# Side-chain swaps in a nanobody against a bacterial antibiotic biosynthesis monooxygenase

This site on a bacterial antibiotic biosynthesis monooxygenase mixes nonpolar side chains, acidic groups and exposed backbone. A binder must cover the greasy surface without stripping water from polar groups that it cannot pair.

Target sequence: MLGREEEGILMFVVVAKIKAKAGKGDELAEVFKRLVDYVTENEADTLTYICSRSSKNPDEFVFFERYVNEKAFQDHTSSQQFIEMAAAMQGMVEGPVEMDTYQEIAGKF

Starting nanobody (VHH): EVQLVESGGGVVQPGGSLRLSCVASRITGSINGIAWYRQTPGNQRDWLATIFFNGMTLYADSVKGRFTVSRDNAKNTVYLQMNSLRPEDTALYYCRDDNGDYWGQGTLVTVSS

Computed backbone of the complex, before any changes:
């Protein structure tokens, strides 16, 4: 209710961190690139979907994601391509996906 | 708020099975998932498995094939089925909501003859 007119909808933000097993970073990066391509072509309500690789540790990745609302995020995680990405990650990751969610309050886009 | 309660721990012989439960006060509508960890004295908590709300699962190599994570939405409960238990599986077992930093108090599993 308190946003500006063109920004009156609070965007739903997700930050997810994933660590590959040693030696699996490049393979995992290819899986993530395919997911990003799918999101880019198919998910209108996913406004931002950036996968970044740590400059210090090439096995560490972070996703920065912006959705029009929480339902858009839930739709993303229920999509066939997300499910296929999760299956492809099995055996490549060192620990849990560390995920946090946020409500957007300001930004330059 | 999320409150997590683990249960189902106990004493079991090597080769045995045990099922742990994690009840969350707000499982419905959670955005992320529930993960299982274990901890032995003097050590960091080790991640074991995660189940996401879409039903997908991930496992640590150390337990893949022996442990299975599952959920029952009607009971707001996540389970960890542990088979072929070994003495090195003796630990305090925790569940965690990966959307927040909430941990339960843990449930003790002892594997000994």
């Amino acid at each position: 209710m308190l946003g500006r007119e063109e920004e009156g909808i609070l965007m739903f933000v997700v930050v997810a961190k994933i660590k590959a097993k040693a030696g699996k970073g490049d393979e995992l990066a290819e899986v993530f690139k395919r997911l990003v391509d799918y999101v880019t072509e198919n998910e209108a309500d996913t406004l931002t979907y950036i996968c970044s690789r740590s400059s210090k540790n090439p096995d560490e990745f972070v996703f920065f994601e912006r959705y029009v609302n929480e339902k858009a995020f839930q739709d993303h995680t229920s999509s066939q391509q997300f499910i296929e990405m999760a299956a492809a990650m099995q055996g490549m990751v060192e620990g849990p996906v560390e995920m946090d969610t946020y409500q957007e309050i300001a930004g330059k886009f | 708020e999320v409150q997590l309660v683990e249960s189902g721990g106990g004493v079991v012989q090597p080769g045995g099975s045990l099922r742990l439960s994690c009840v969350a006060s707000r499982i419905t509508g959670s955005i992320n998932g529930i993960a299982w960890y274990r901890q032995t004295p003097g050590n960091q908590r080790d991640w074991l498995a995660t189940i996401f709300f879409n039903g997908m699962t991930l496992y640590a190599d150390s337990v893949k094939g022996r442990f299975t994570v599952s959920r029952d939405n009607a009971k707001n409960t996540v389970y960890l089925q542990m088979n072929s238990l070994r003495p090195e599986d003796t630990a305090l077992y925790y569940c965690r909501d990966d959307n927040g930093d909430y941990w339960g108090q843990g449930t003790l599993v002892t594997v000994s003859s």

All structures and changes in binding described here are computational predictions, unconfirmed by measurement. Numbering is sequential along each chain and follows no antibody scheme. Residues belong to the binder unless labelled as the target's. Each candidate is compared with the parent sequence, the best design up to that point.

## I31→V + R96→Q

I31 in CDR1 has no stable target contact, while R96 in CDR3 forms a salt bridge with target E98. The candidate ranks level with the parent sequence and is set aside. Neither new residue holds a contact, which suggests that the bridge contributes little here.

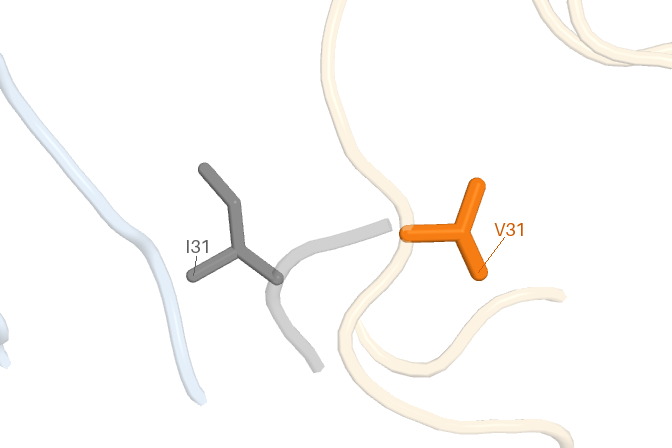
I31→V, with the old binder laid onto the new pose, the old side chain gray and the new one orange; target residues, blue in close-ups, are too distant to be drawn. Throughout, dashed lines are the polar contacts of just the one model drawn; the text follows the consensus of the predictions, so the two can differ.

## F52→Y

F52 in CDR2 only grazes target V97. Tyrosine ranks higher and is carried forward. Its hydroxyl hydrogen-bonds to the backbone of target V97, probably giving the ring a polar anchor with little change in shape.

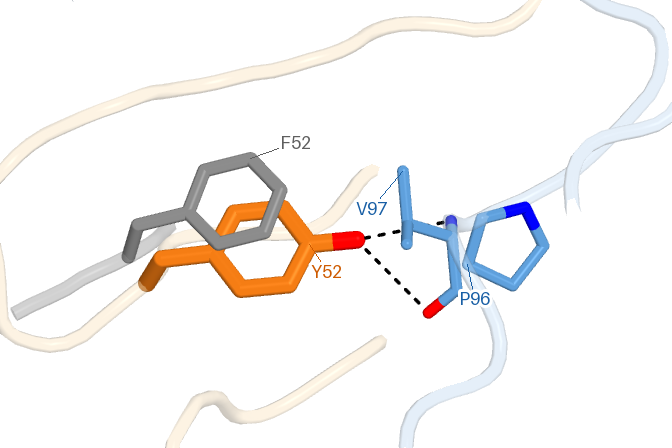
F52→Y beside target P96 and V97.

## G29→N + Y52→V

G29 in CDR1 makes no lasting contact, and Y52 bonds to the backbone of target V97. The calculation disfavors the pair, and it is dropped. Neither replacement engages the target. Loss of the tyrosine's reach and hydrogen bond is the likely cause, although the swaps are not separated.

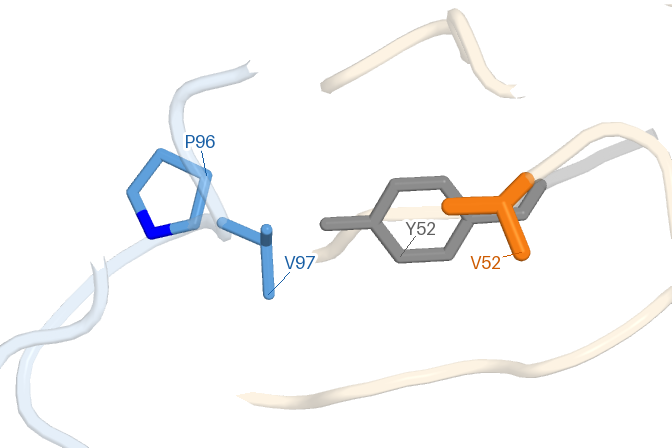
Y52→V beside target P96 and V97.

## N32→L

N32 in CDR1 lightly touches target M99 and T101. Leucine is favored and enters the parent sequence. It rests against target M99, D100 and T101, while Y52, F53 and D98 gain contacts with target M99, F73 and P96, respectively. A nonpolar side chain may seat the loop more closely on this strand.

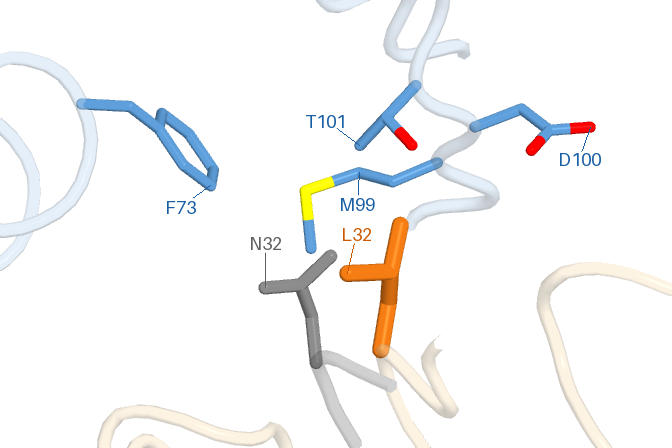
N32→L with target F73, M99, D100 and T101.

## L58→I

L58 in CDR2 lies against target M89 and Q90. The isomer ranks lower, so leucine stays. I58 keeps target Q90 but loses target M89, suggesting that branching nearer the backbone fits poorly even when hydrophobicity is preserved.

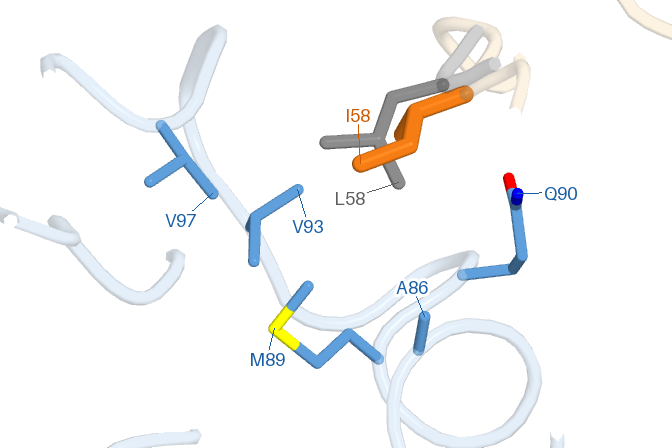
L58→I with target A86, M89, Q90, V93 and V97.

## D98→A

D98 in CDR3 sits against target P96. The ranking is essentially unchanged, and the swap is not kept. A98 skims target V97 and E98, A35 reaches target P96, and N99 hydrogen-bonds to target D100. These gains may offset the lost contact.

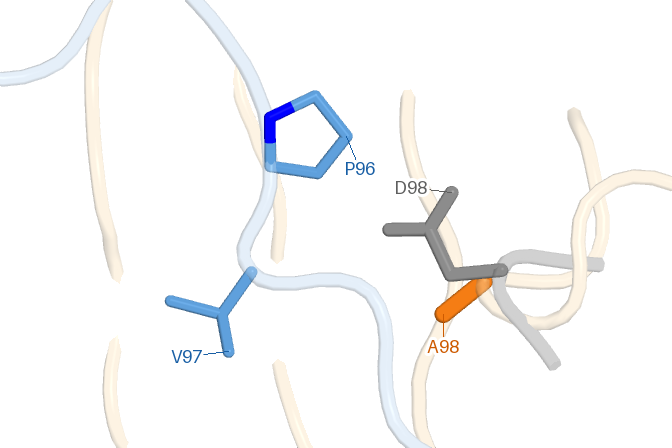
D98→A near target P96 and V97.

## S30→R + N54→F

S30 in CDR1 has no regular partner, while N54 in CDR2 touches target T77 and hydrogen-bonds to its backbone. This candidate ranks higher, and both swaps are retained. R30 forms a salt bridge with target E70, and F54 nestles among target F73, T77, F82 and M99. Elsewhere, N99 engages target D100 and D98 leaves target P96. Charge pairing and aromatic burial could both help, but this comparison cannot divide the credit.

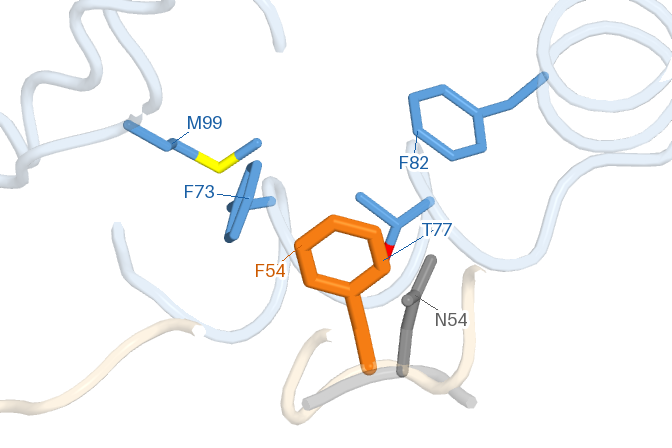
N54→F with target F73, T77, F82 and M99.

## D98→A in the R30, F54 background

D98 now hydrogen-bonds to the backbone of target M99. Alanine is neither favored nor disfavored, and the parent sequence stands. A98 only brushes target P96, V97 and E98, while R96 regains its salt bridge with target E98, possibly compensating for the missing hydrogen bond.

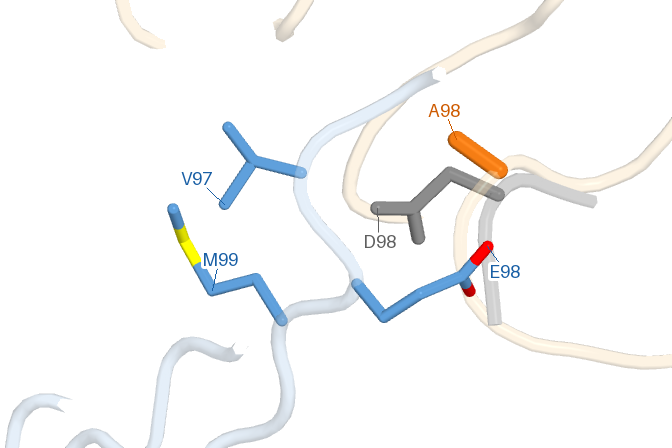
D98→A near target V97, E98 and M99.

## D98→Y

The same aspartate, bonded to the backbone of target M99, becomes a large aromatic residue. The candidate ranks about the same and is not adopted. Y98 lies against target E98 and bonds to its backbone and side chain, and F53 reaches target M99. However, L32 loses packing with target M99, as does N99 with target D100, so the changes may cancel.

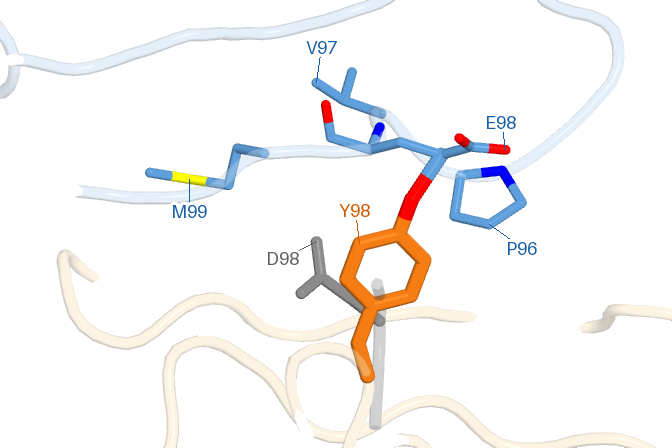
D98→Y with target P96, V97, E98 and M99.

## L32→Q

L32 covers target M99, D100 and T101. The calculation shows no clear preference, and leucine remains. Q32 still contacts target M99 and T101 and adds a hydrogen bond to the latter, so a polar side chain with enough reach appears acceptable.

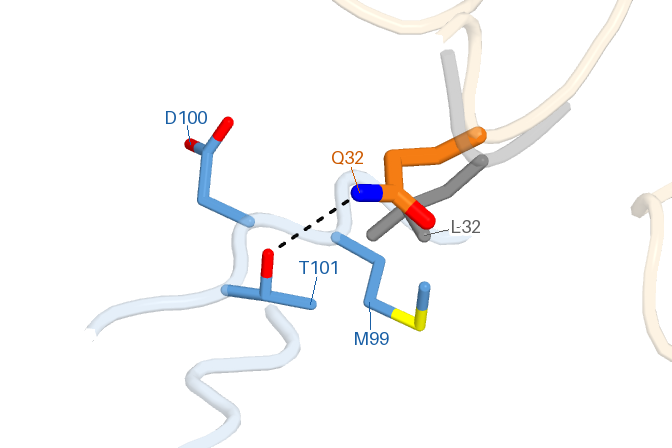
L32→Q beside target M99, D100 and T101.

## L32→Q + L58→K

L32 contacts target M99, D100 and T101, and L58 meets target M89. The combination ranks far lower and is discarded. No reliable binding geometry emerges, so new contacts cannot be assigned. Since L32→Q alone is neutral, suspicion falls on the lysine, which would bring a charge to a nonpolar patch.

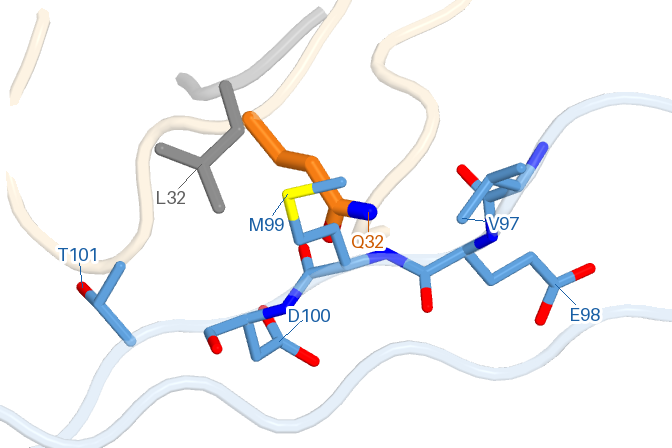
L32→Q, with the variant laid onto the earlier design's pose, near target V97, E98, M99, D100 and T101.

## Y59→S + D98→Q

Y59 in CDR2 bonds through its backbone to target Q90, and D98 bonds to the backbone of target M99. The candidate ranks alongside the parent sequence, which is retained. S59 preserves the bond, as is plausible for an interaction that needs no side chain. Q98 settles against target P96, and N99 loses packing with target D100, at no apparent net cost.

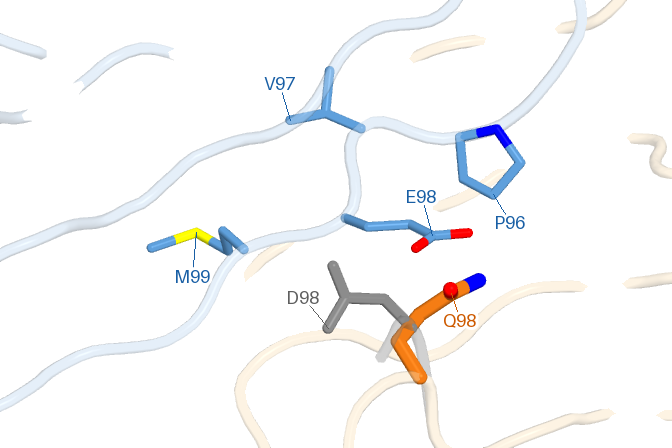
D98→Q with target P96, V97, E98 and M99.

## L58→S + N99→T

L58 rests on target M89, while N99 in CDR3 contacts target E98 and D100, hydrogen-bonding to the latter. The pair is strongly disfavored and is not kept. Both new residues make only glancing contacts. R30, L32 and F54 gain target Q74, F73 and A86, respectively, but L32 loses target D100 and T101, and T50 loses target P96. Serine may be too small and polar to replace leucine, although T99 could also contribute to this shift.

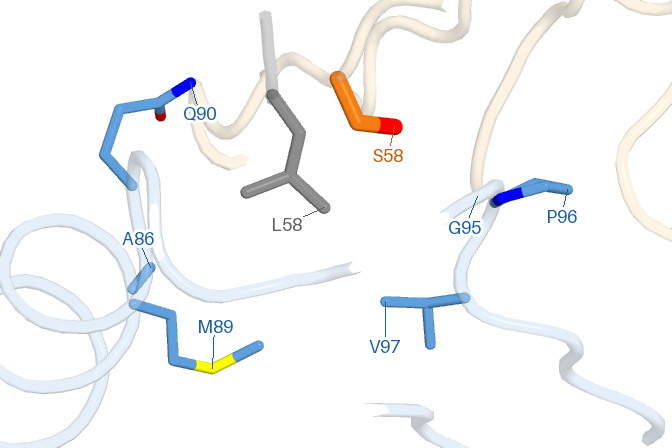
L58→S with target A86, M89, Q90, G95, P96 and V97.

## D98→A + N99→S

D98 bonds to the backbone of target M99, and N99 engages target E98 and D100. The calculation favors this candidate, which becomes the parent sequence. A98 touches the target strand lightly, S99 lies against target D100, and R96 again pairs with target E98. Alanine alone is neutral in this background and also restores that bridge, so the benefit seems to require serine, alone or in combination. The contacts do not explain why.

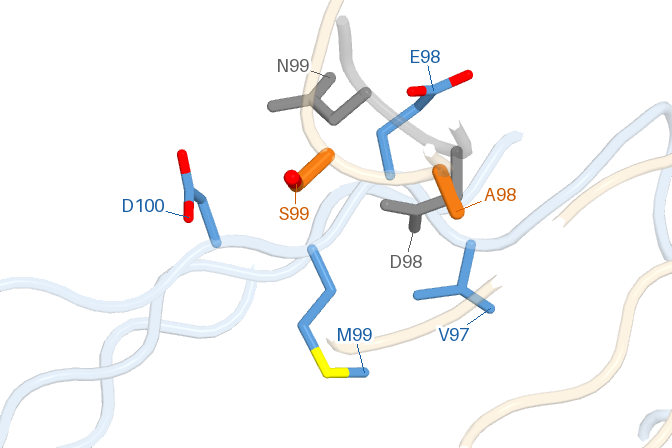
D98→A + N99→S with target V97, E98, M99 and D100.

## R30→L + L58→E

R30 pairs with target E70, and L58 contacts target M89 and V93. The candidate ranks much lower and is dropped. L30 touches target E70 without a salt bridge, and E58 merely skims its surroundings. Although A98 and S99 gain backbone bonds to target M99, Y59 loses its bond to target Q90, and W47 and M56 each lose some packing. A carboxylate on nonpolar surface is probably costly, and the missing bridge may add to the penalty.

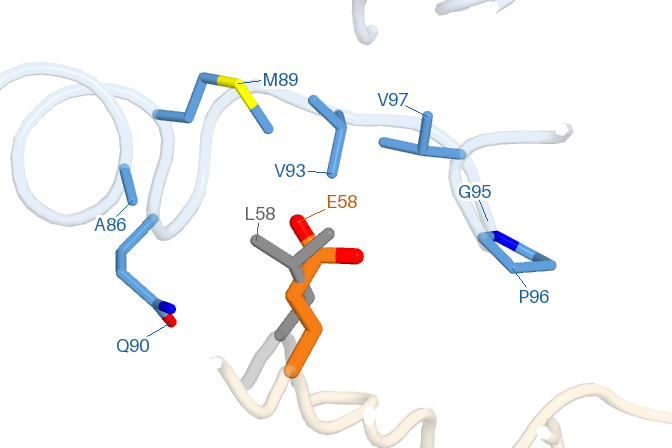
L58→E with target A86, M89, Q90, V93, G95, P96 and V97.

## F54→N

F54 sits among target F73, T77, F82 and M99. Restoring asparagine is disfavored, so phenylalanine stays. N54 recovers the hydrogen bond to the backbone of target T77 but gives up the ring's packing. This single swap suggests that filling the aromatic patch is worth more than that bond.

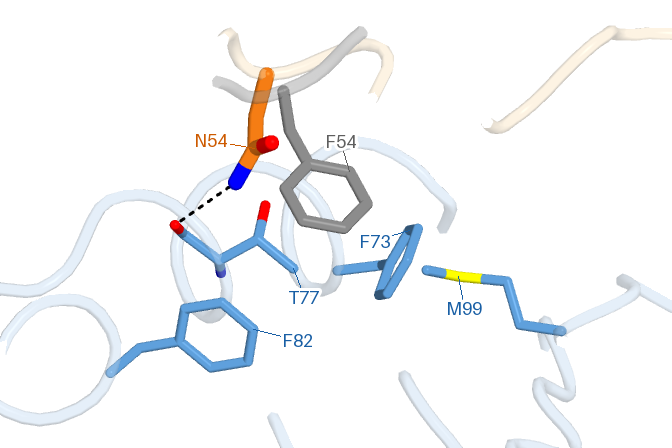
F54→N with target F73, T77, F82 and M99.

## Y52→I + L58→V

Y52 contacts target V97 and bonds to its backbone, while L58 spans target M89 and V93. The pair ranks lower and is set aside. I52 touches target V97 without the bond, and V58 keeps only target V93. A98 and S99 gain backbone bonds to target M99, but D101 comes near the like-charged target D100. Either lost interaction, or that repulsion, could account for the decline.

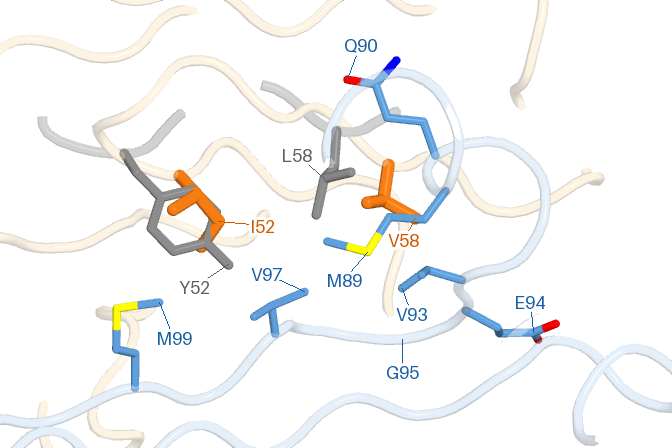
Y52→I + L58→V with target M89, Q90, V93, E94, G95, V97 and M99.

## S99→F

S99 lies against target D100. Phenylalanine is disfavored by the calculation, and serine remains. The ring contacts target E98 and M99, but L32 loses target M99 and D100, and A35 loses target P96. The added bulk appears to displace existing packing.

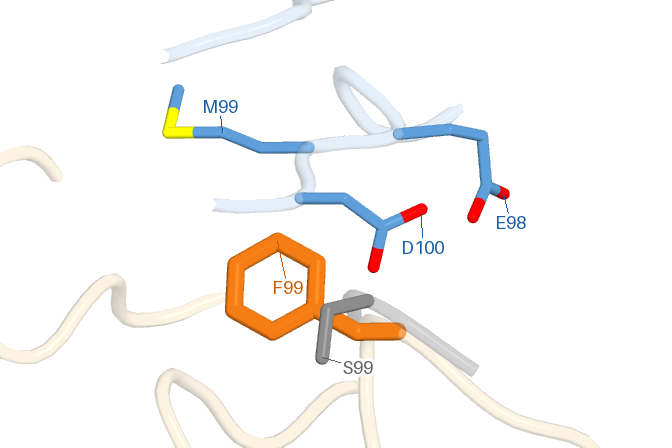
S99→F beside target E98, M99 and D100.

## D101→K

D101 in CDR3 has no persistent target contact. The charge reversal ranks higher and is kept. K101 forms a salt bridge with target D100, and the backbones of A98 and S99 bond to that of target M99, while A35 leaves target P96. Complementary charge plausibly helps CDR3 settle along this acidic strand.

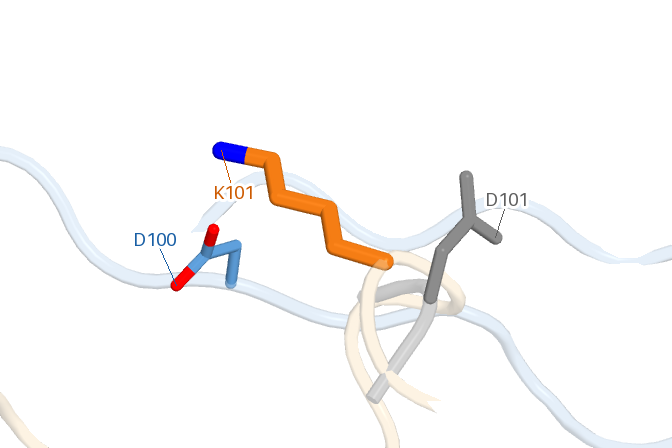
D101→K beside target D100.

## S30→R + N32→L + F52→Y + N54→F + D98→A + N99→S + D101→K

These swaps together give the best design of the series. It ranks far higher than the starting nanobody, and its interface is predicted with confidence.

Final sequence: EVQLVESGGGVVQPGGSLRLSCVASRITGRILGIAWYRQTPGNQRDWLATIYFFGMTLYADSVKGRFTVSRDNAKNTVYLQMNSLRPEDTALYYCRDASGKYWGQGTLVTVSS

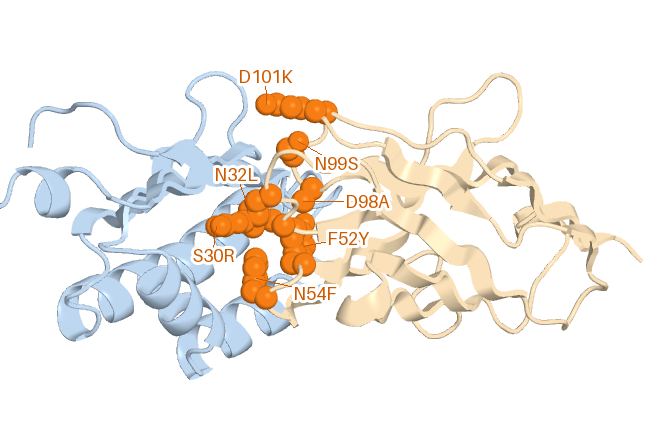
The whole final complex, with the target pale blue, the binder pale orange and side chains that differ from the start as orange spheres.

The predictions favor a closely fitted nonpolar core in CDR2. Position 54 prefers phenylalanine to asparagine against target F73 and F82, and position 52 prefers tyrosine, whose hydroxyl reaches the backbone of target V97. Leucine suits position 58, beside target M89: every candidate that replaces it ranks lower. W47 and M56 extend the modelled core but are not varied.

Along the target strand, the calculation accepts leucine or glutamine at position 32 and favors small residues, alanine with serine, at 98 and 99. Position 98 is otherwise tolerant, and the side chains at 59 and 96 appear replaceable where tested. Positive charge is favored at 101, facing target D100, and possibly at 30, facing target E70, although that swap is never isolated.

The predictions argue against removing the hydroxyl at 52 or the ring at 54, and against a bulky residue at 99 or a β-branched one at 58. Above all, they disfavor charged or small polar residues at 58, a feature of all the paired swaps that fall furthest.